# Mutating a nanobody against the sulfur carrier protein CysO

The target is CysO from Planctomycetia, possibly a single domain of it: MNLVIPTALRKHCDGRKQIELTASTVGDALEGIAKDYPELHAALIGPDGDVASHINLFVNDQNVRDLSGLQTVAGERDELLIVSALAGG

The starting nanobody, numbered sequentially like the target, is: QVQLQESGGGLVQAGGSLRLSCAASGSLSEIITMGWYRQAPGKQREFVAISHYDRPLYAGSVKGRFTISRDNAKNTVYLQMNSLEPEDTAVYYCNVEDDDGNYWGQGTQVTVSA

This is the structural model for those sequences.
Amino acid sequence: MNLVIPTALRKHCDGRKQIELTASTVGDALEGIAKDYPELHAALIGPDGDVASHINLFVNDQNVRDLSGLQTVAGERDELLIVSALAGG
Amino acid sequence: QVQLQESGGGLVQAGGSLRLSCAASGSLSEIITMGWYRQAPGKQREFVAISHYDRPLYAGSVKGRFTISRDNAKNTVYLQMNSLEPEDTAVYYCNVEDDDGNYWGQGTQVTVSA
Repeated sequence: MNLVIPTALRKHCDGRKQIELTASTVGDALEGIAKDYPELHAALIGPDGDVASHINLFVNDQNVRDLSGLQTVAGERDELLIVSALAGG
Repeated sequence: QVQLQESGGGLVQAGGSLRLSCAASGSLSEIITMGWYRQAPGKQREFVAISHYDRPLYAGSVKGRFTISRDNAKNTVYLQMNSLEPEDTAVYYCNVEDDDGNYWGQGTQVTVSA
């Protein structure tokens, strides 16, 4: 599956716009980035192991919070879009 | 520099409607997303809706009530908010993401009274 990185988080993955991952669930895909990009993983996954409260993940056009969360099934041709609401202003 | 001009907020009774507008200008590169986030007092800023290129995506709490649309010729995004509830009360922030950066408006207050 293809992880699409918003501009604000690219500093955590060497400026990459996309990361190709091999996994069968959203959660396994995000665990796959923890080794190479620990700061990106920490931005996406809160301390309780759930998606951070201001992060939304979409498998194609569906928010995983409306599906099975991190256990949502996704294949090699699926897109995982990260949408981040940054506090501040 | 990039400037965002928000408009359309205000006070409305529950069940009412408002339409927000946000026009982006300045030195933008390829626009990836345009959209809306909101922040209620004492809460964190939360996602409401974006247009990722031309694909609309919504938070579950507003799906079916809010409609995002985008005029690419004017670099303008709109949020049509119908069936408003007191829980929709917040400052609504426009957000634009291009290849180079992420830009935020100053916010517009939306207040929904019972």

The site centres on the target's strand residues Phe58, Leu81 and Val83. Around them lie acidic Asp61 and Glu79, a patch formed by Thr7, Arg10 and Lys17, and the C-terminal tail. The nanobody's framework and CDR2 cover the strands, while CDR3 reaches Thr7 and Lys17.

Every structure and binding effect here is computed, not measured. Each variant is built on and compared with the template, the best design so far.

## Y58G, D100E and G101S

This variant is predicted to bind more strongly than the starting design. Before and after, CDR2 position 58 only grazes target Phe58, and CDR3 positions 100 and 101 only graze target Thr7. These contacts do not explain the gain, but the variant becomes the template.

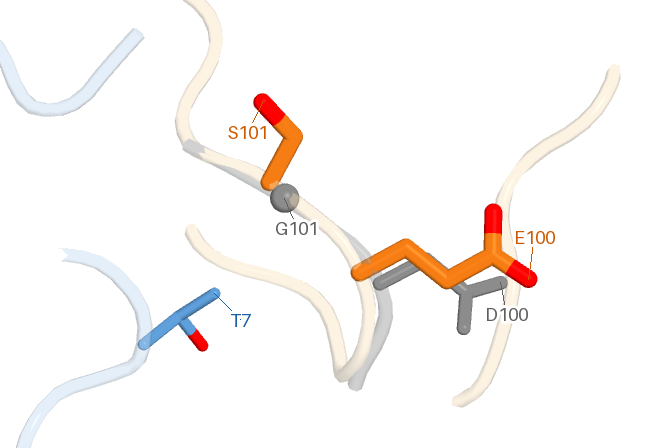
D100E and G101S near target Thr7, with old side chains in gray, new ones in orange and target residues in blue. Each close-up shows one of several predicted models, with close polar atoms joined by dashes; only those that persist from model to model count as bonds in the text.

## L57R and G58Y

With L57R and G58Y, the binder is expected to bind more avidly. In CDR2, Leu57 packs against target Phe58 and Asp61. Arg57 does too, but also reaches target Leu81, hydrogen-bonds to the Asn60 backbone and forms salt bridges with Asp61 and Glu79. The restored Tyr58 makes only glancing contact, so arginine is the likelier cause, though it is not isolated here. Both mutations are kept.

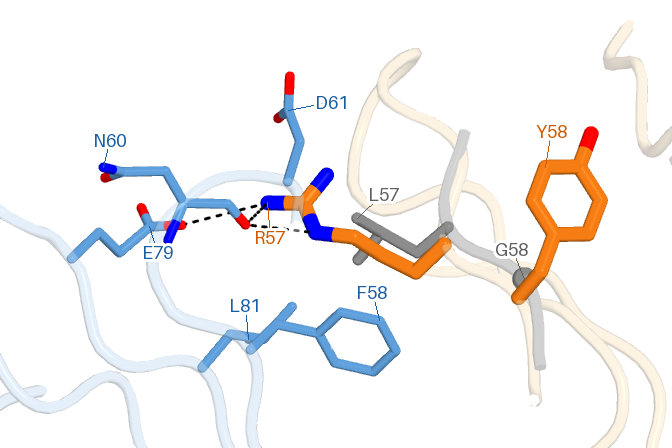
L57R and G58Y with target Phe58, Asn60, Asp61, Glu79 and Leu81.

## H52L

Under H52L, the modelled interface becomes much weaker. CDR2 His52 rests on target Leu81, which leucine hardly reaches. Binder Arg57 also loses its salt bridges and its packing on Leu81, suggesting that position 52 helps hold it in place. His52 stays.

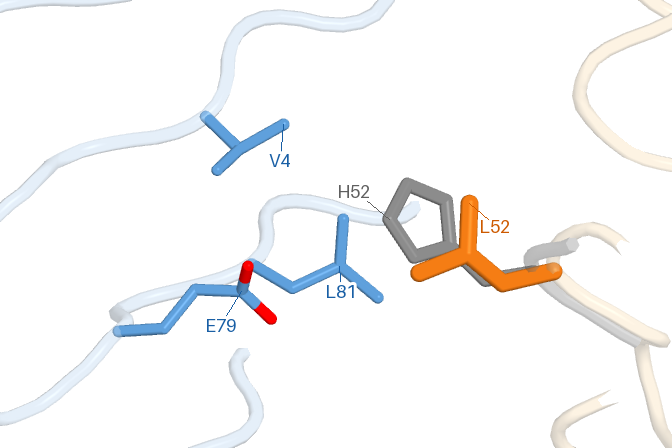
H52L with target Val4, Glu79 and Leu81.

## R57F

In the R57F variant, predicted binding is weaker than in the template. Phenylalanine packs on the same target residues, but cannot pair with Asp61 and Glu79 or donate a hydrogen bond to Asn60. Packing alone appears insufficient, and Arg57 stays.

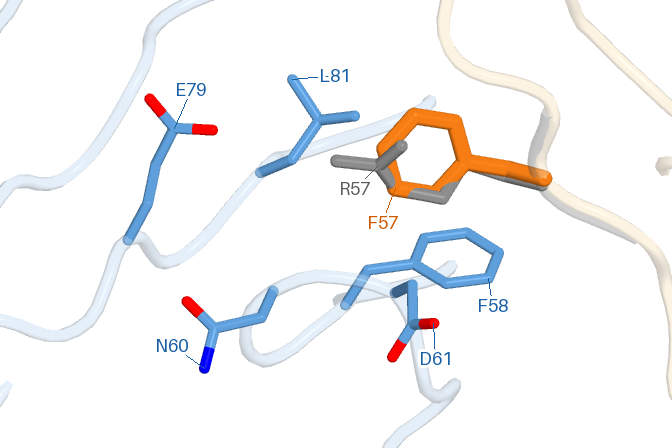
R57F with target Phe58, Asn60, Asp61, Glu79 and Leu81.

## D99W

With D99W, the binder is predicted to hold the target less tightly. CDR3 Asp99 forms a salt bridge with target Lys17. Tryptophan instead lies against that lysine and makes a backbone hydrogen bond to target Arg10. This basic patch seems to prefer negative charge to bulk, and Asp99 is retained.

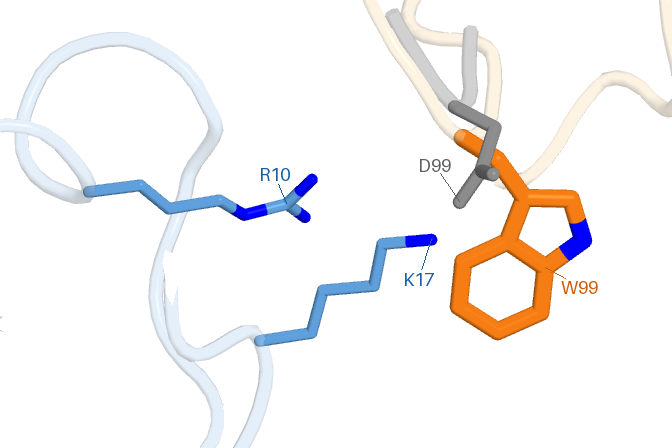
D99W with target Arg10 and Lys17.

## H52R

Under H52R, the computed interface becomes stronger. Arginine packs on target Leu81 as histidine does, while framework Arg45 gains a hydrogen bond to the backbone of target Ala85. Added positive charge near target Glu79 may help, although Arg52 forms no salt bridge here. H52R joins the template.

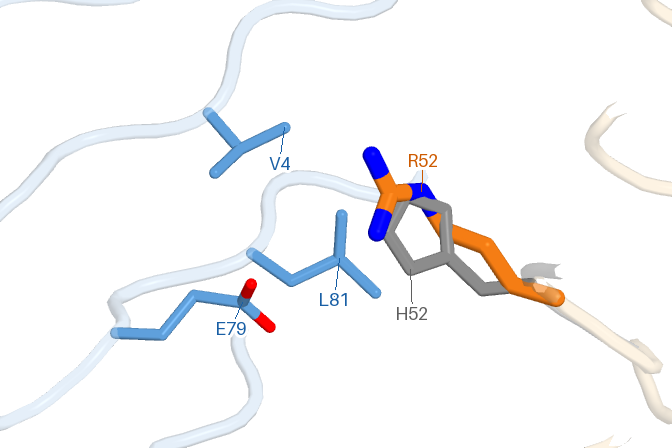
H52R with target Val4, Glu79 and Leu81.

## E97D

The E97D variant has a higher predicted affinity than the template. The shorter CDR3 side chain keeps a hydrogen bond to target Thr7 but gives up packing and backbone contact there. Meanwhile, binder Asp99 gains a salt bridge with target Arg10 and packs on Lys17, and framework Tyr37 hydrogen-bonds to the backbone of target Gly89. Shortening perhaps lets the loop settle better. E97D is carried forward.

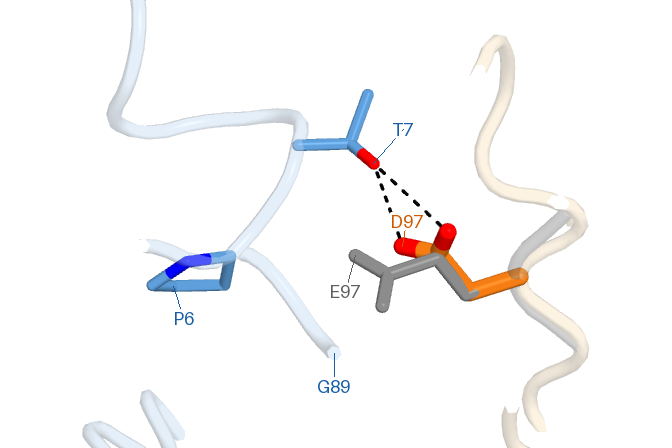
E97D with target Pro6, Thr7 and Gly89.

## D97L, S101L and N102A

With these CDR3 mutations, the binder is expected to bind less avidly. Leu97 trades the hydrogen bond to target Thr7 for packing on Gly89, while Leu101 and Ala102 make little or no contact. Binder Asp99 also loses target Arg10, which pairs with binder Glu100 instead. Lost polar contacts may be responsible, but no single mutation can be blamed. None is kept.

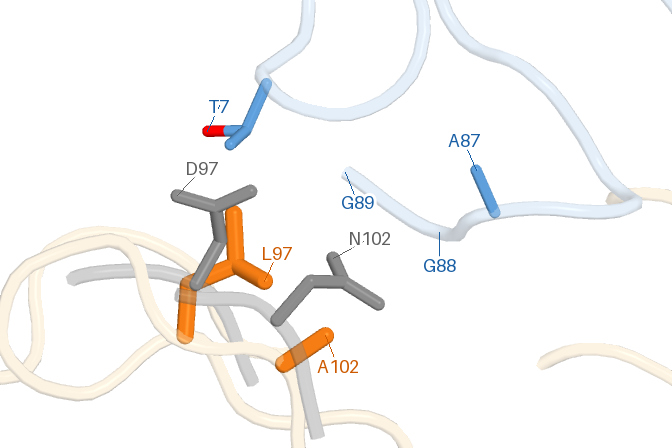
D97L and N102A with target Thr7, Ala87, Gly88 and Gly89.

## D54E, R57L and N102D

Under this combination, the modelled interface weakens. CDR2 position 54 makes no lasting contact with either side chain, and position 102 remains peripheral. Leu57 lacks arginine's bonds to target Asn60, Asp61 and Glu79, making it the main suspect. The template is unchanged.

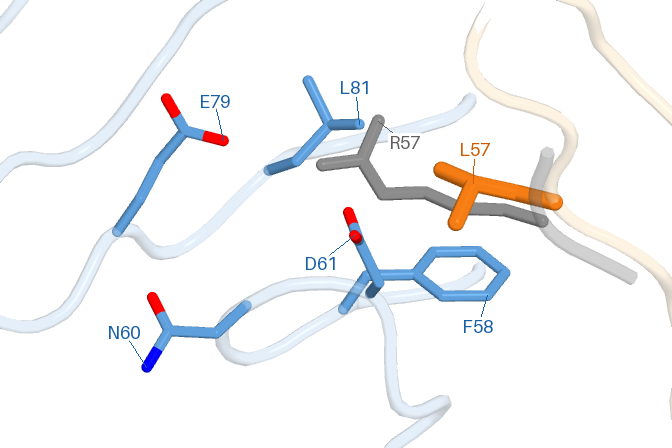
R57L with target Phe58, Asn60, Asp61, Glu79 and Leu81.

## T33V, A59L and N95H

In this variant, predicted binding is about as strong as in the template. CDR1 Thr33 packs on target Gly89 and CDR3 Asn95 hydrogen-bonds to its backbone, and both contacts disappear. CDR2 position 59 stays marginal. Binder Arg52 gains a salt bridge with target Glu79, which may compensate. The mutations are not adopted.

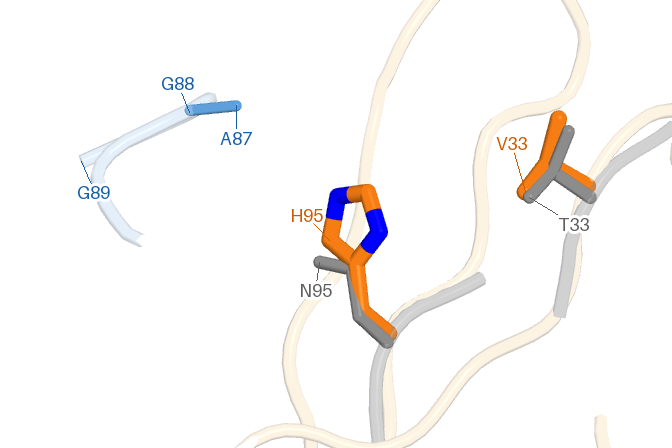
N95H and T33V with target Ala87, Gly88 and Gly89.

## T33H and R57Y

With T33H and R57Y, the binder is predicted to bind far less avidly. His33 loses touch with target Gly89. Tyr57 packs on target Phe58, Asp61 and Leu81 without arginine's polar bonds. Since losing the Thr33 contact was tolerated in the previous variant, position 57 is the likelier cause. Neither mutation is kept.

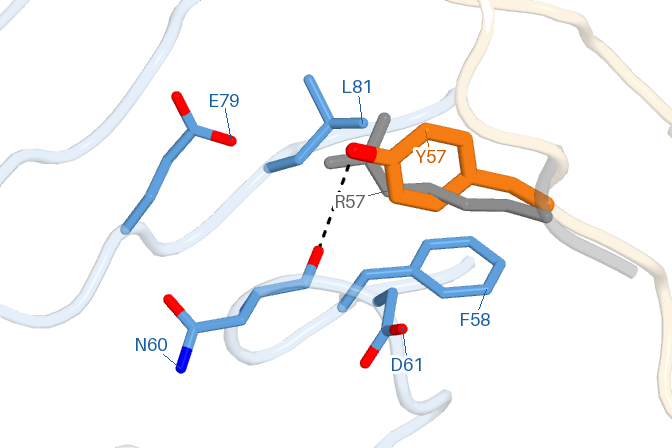
R57Y with target Phe58, Asn60, Asp61, Glu79 and Leu81.

## N95H

Under N95H alone, the computed interface is neither clearly stronger nor weaker. Histidine gives up the hydrogen bond to target Gly89 and just brushes Ala87, while binder Asp97 gains a bond to the backbone of target Thr7. The Asn95 bond appears dispensable, but with no gain the template stands.

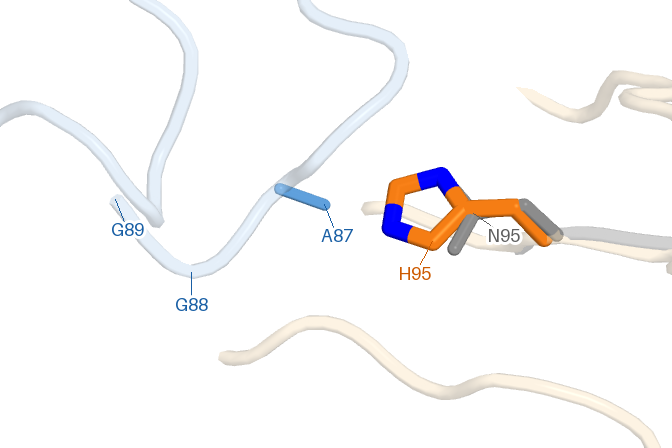
N95H with target Ala87, Gly88 and Gly89.

## R57Y

In the R57Y variant, predicted binding is much weaker, so this mutation needs no help from T33H to cause a large loss. The ring packs, but the bonds to target Asn60, Asp61 and Glu79 vanish. Framework Tyr37 and Arg45 also lose their hydrogen bonds to the target's tail, suggesting that Arg57 steadies the wider interface. Arginine stays.

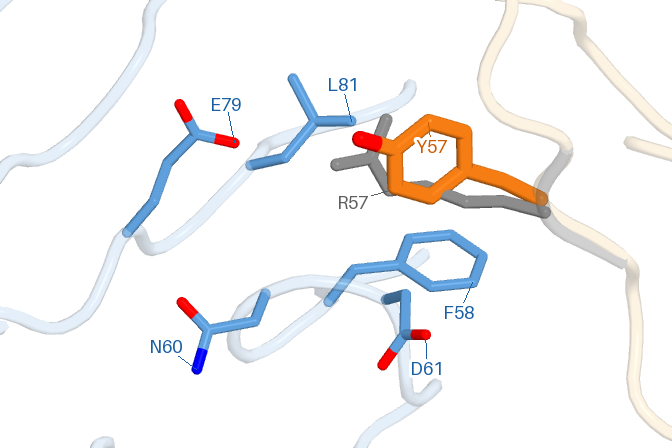
R57Y with target Phe58, Asn60, Asp61, Glu79 and Leu81.

## R52H and R57L

With both reversions, the binder is expected to bind far less tightly. His52 still packs on target Leu81, but Leu57 offers only packing on Phe58 and Asp61, and the framework again loses hydrogen bonds to the tail. Binder Arg55 picks up target Glu79, apparently a poor substitute. Both arginines are retained.

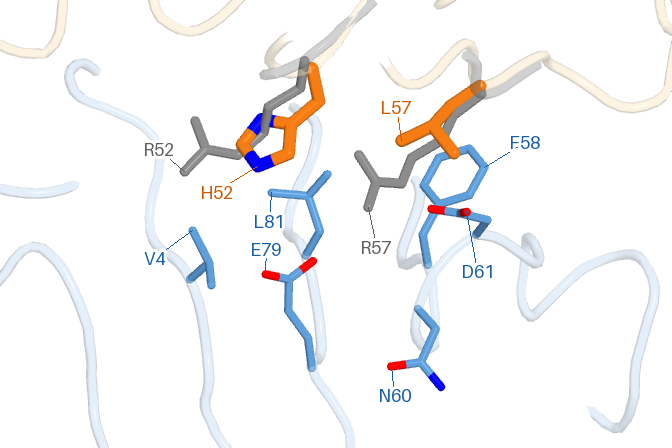
R57L and R52H with target Val4, Phe58, Asn60, Asp61, Glu79 and Leu81.

## D97E, D98T and S101G

Under these CDR3 mutations, the modelled interface becomes weaker. Glu97 regains its bond to the backbone of target Thr7, while Thr98 and Gly101 make little or no contact. Binder Asp99, however, loses its bonds to target Arg10 and its packing on Lys17. This mirrors E97D, though the other mutations may contribute. The template is unchanged.

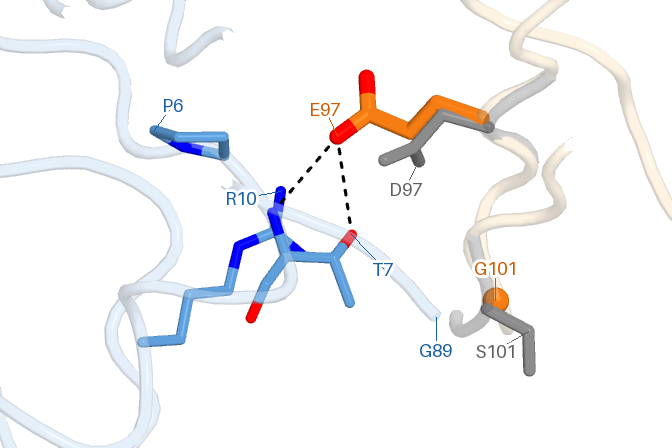
D97E and S101G with target Pro6, Thr7, Arg10 and Gly89.

## I50F

The I50F variant has a lower predicted affinity than the template. CDR2 Ile50 only skims target Leu81 and Val83, whereas phenylalanine packs on both and on Gly89. Yet binder Tyr37 loses its bond to Gly89 and binder Trp104 leaves target Ala87, so the ring may crowd the tail. Ile50 stays.

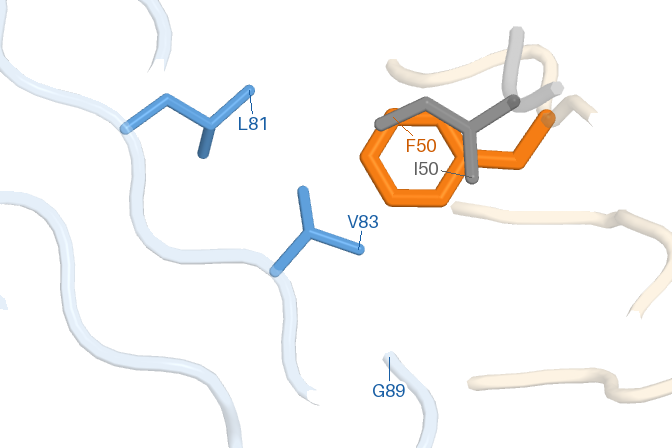
I50F with target Leu81, Val83 and Gly89.

## The final design

The best design carries H52R, L57R, E97D, D100E and G101S, with position 58 back to tyrosine. Its interface is modelled with confidence, and it is predicted to bind far better than the starting nanobody.

Its sequence is: QVQLQESGGGLVQAGGSLRLSCAASGSLSEIITMGWYRQAPGKQREFVAISRYDRPRYAGSVKGRFTISRDNAKNTVYLQMNSLEPEDTAVYYCNVDDDESNYWGQGTQVTVSA

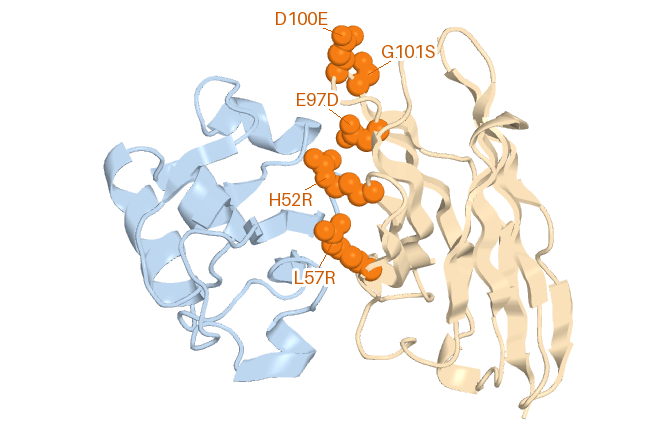
The final complex, with the target in pale blue, the binder in pale orange and side chains that differ from the start as orange spheres.

## What CysO wants from a binder

The predictions favor charge matching around a hydrophobic centre. Binder position 57 needs arginine, which both packs on target Phe58 and Leu81 and pairs with Asp61 and Glu79. Arginine is also preferred at position 52. In CDR3, they favor a short aspartate at 97 for target Thr7 and another aspartate at 99 for target Arg10 and Lys17.

Framework Phe47 and Tyr37 cover the target's strands, while Tyr37, Arg45 and Trp104 hold its tail, though none of these was mutated. Binder positions 33, 59 and 95 tolerate some change.

The predictions argue against leucine at 52, uncharged replacements at 57, tryptophan at 99 and phenylalanine at 50. On this surface, extra packing does not seem to repay the polar contacts it displaces.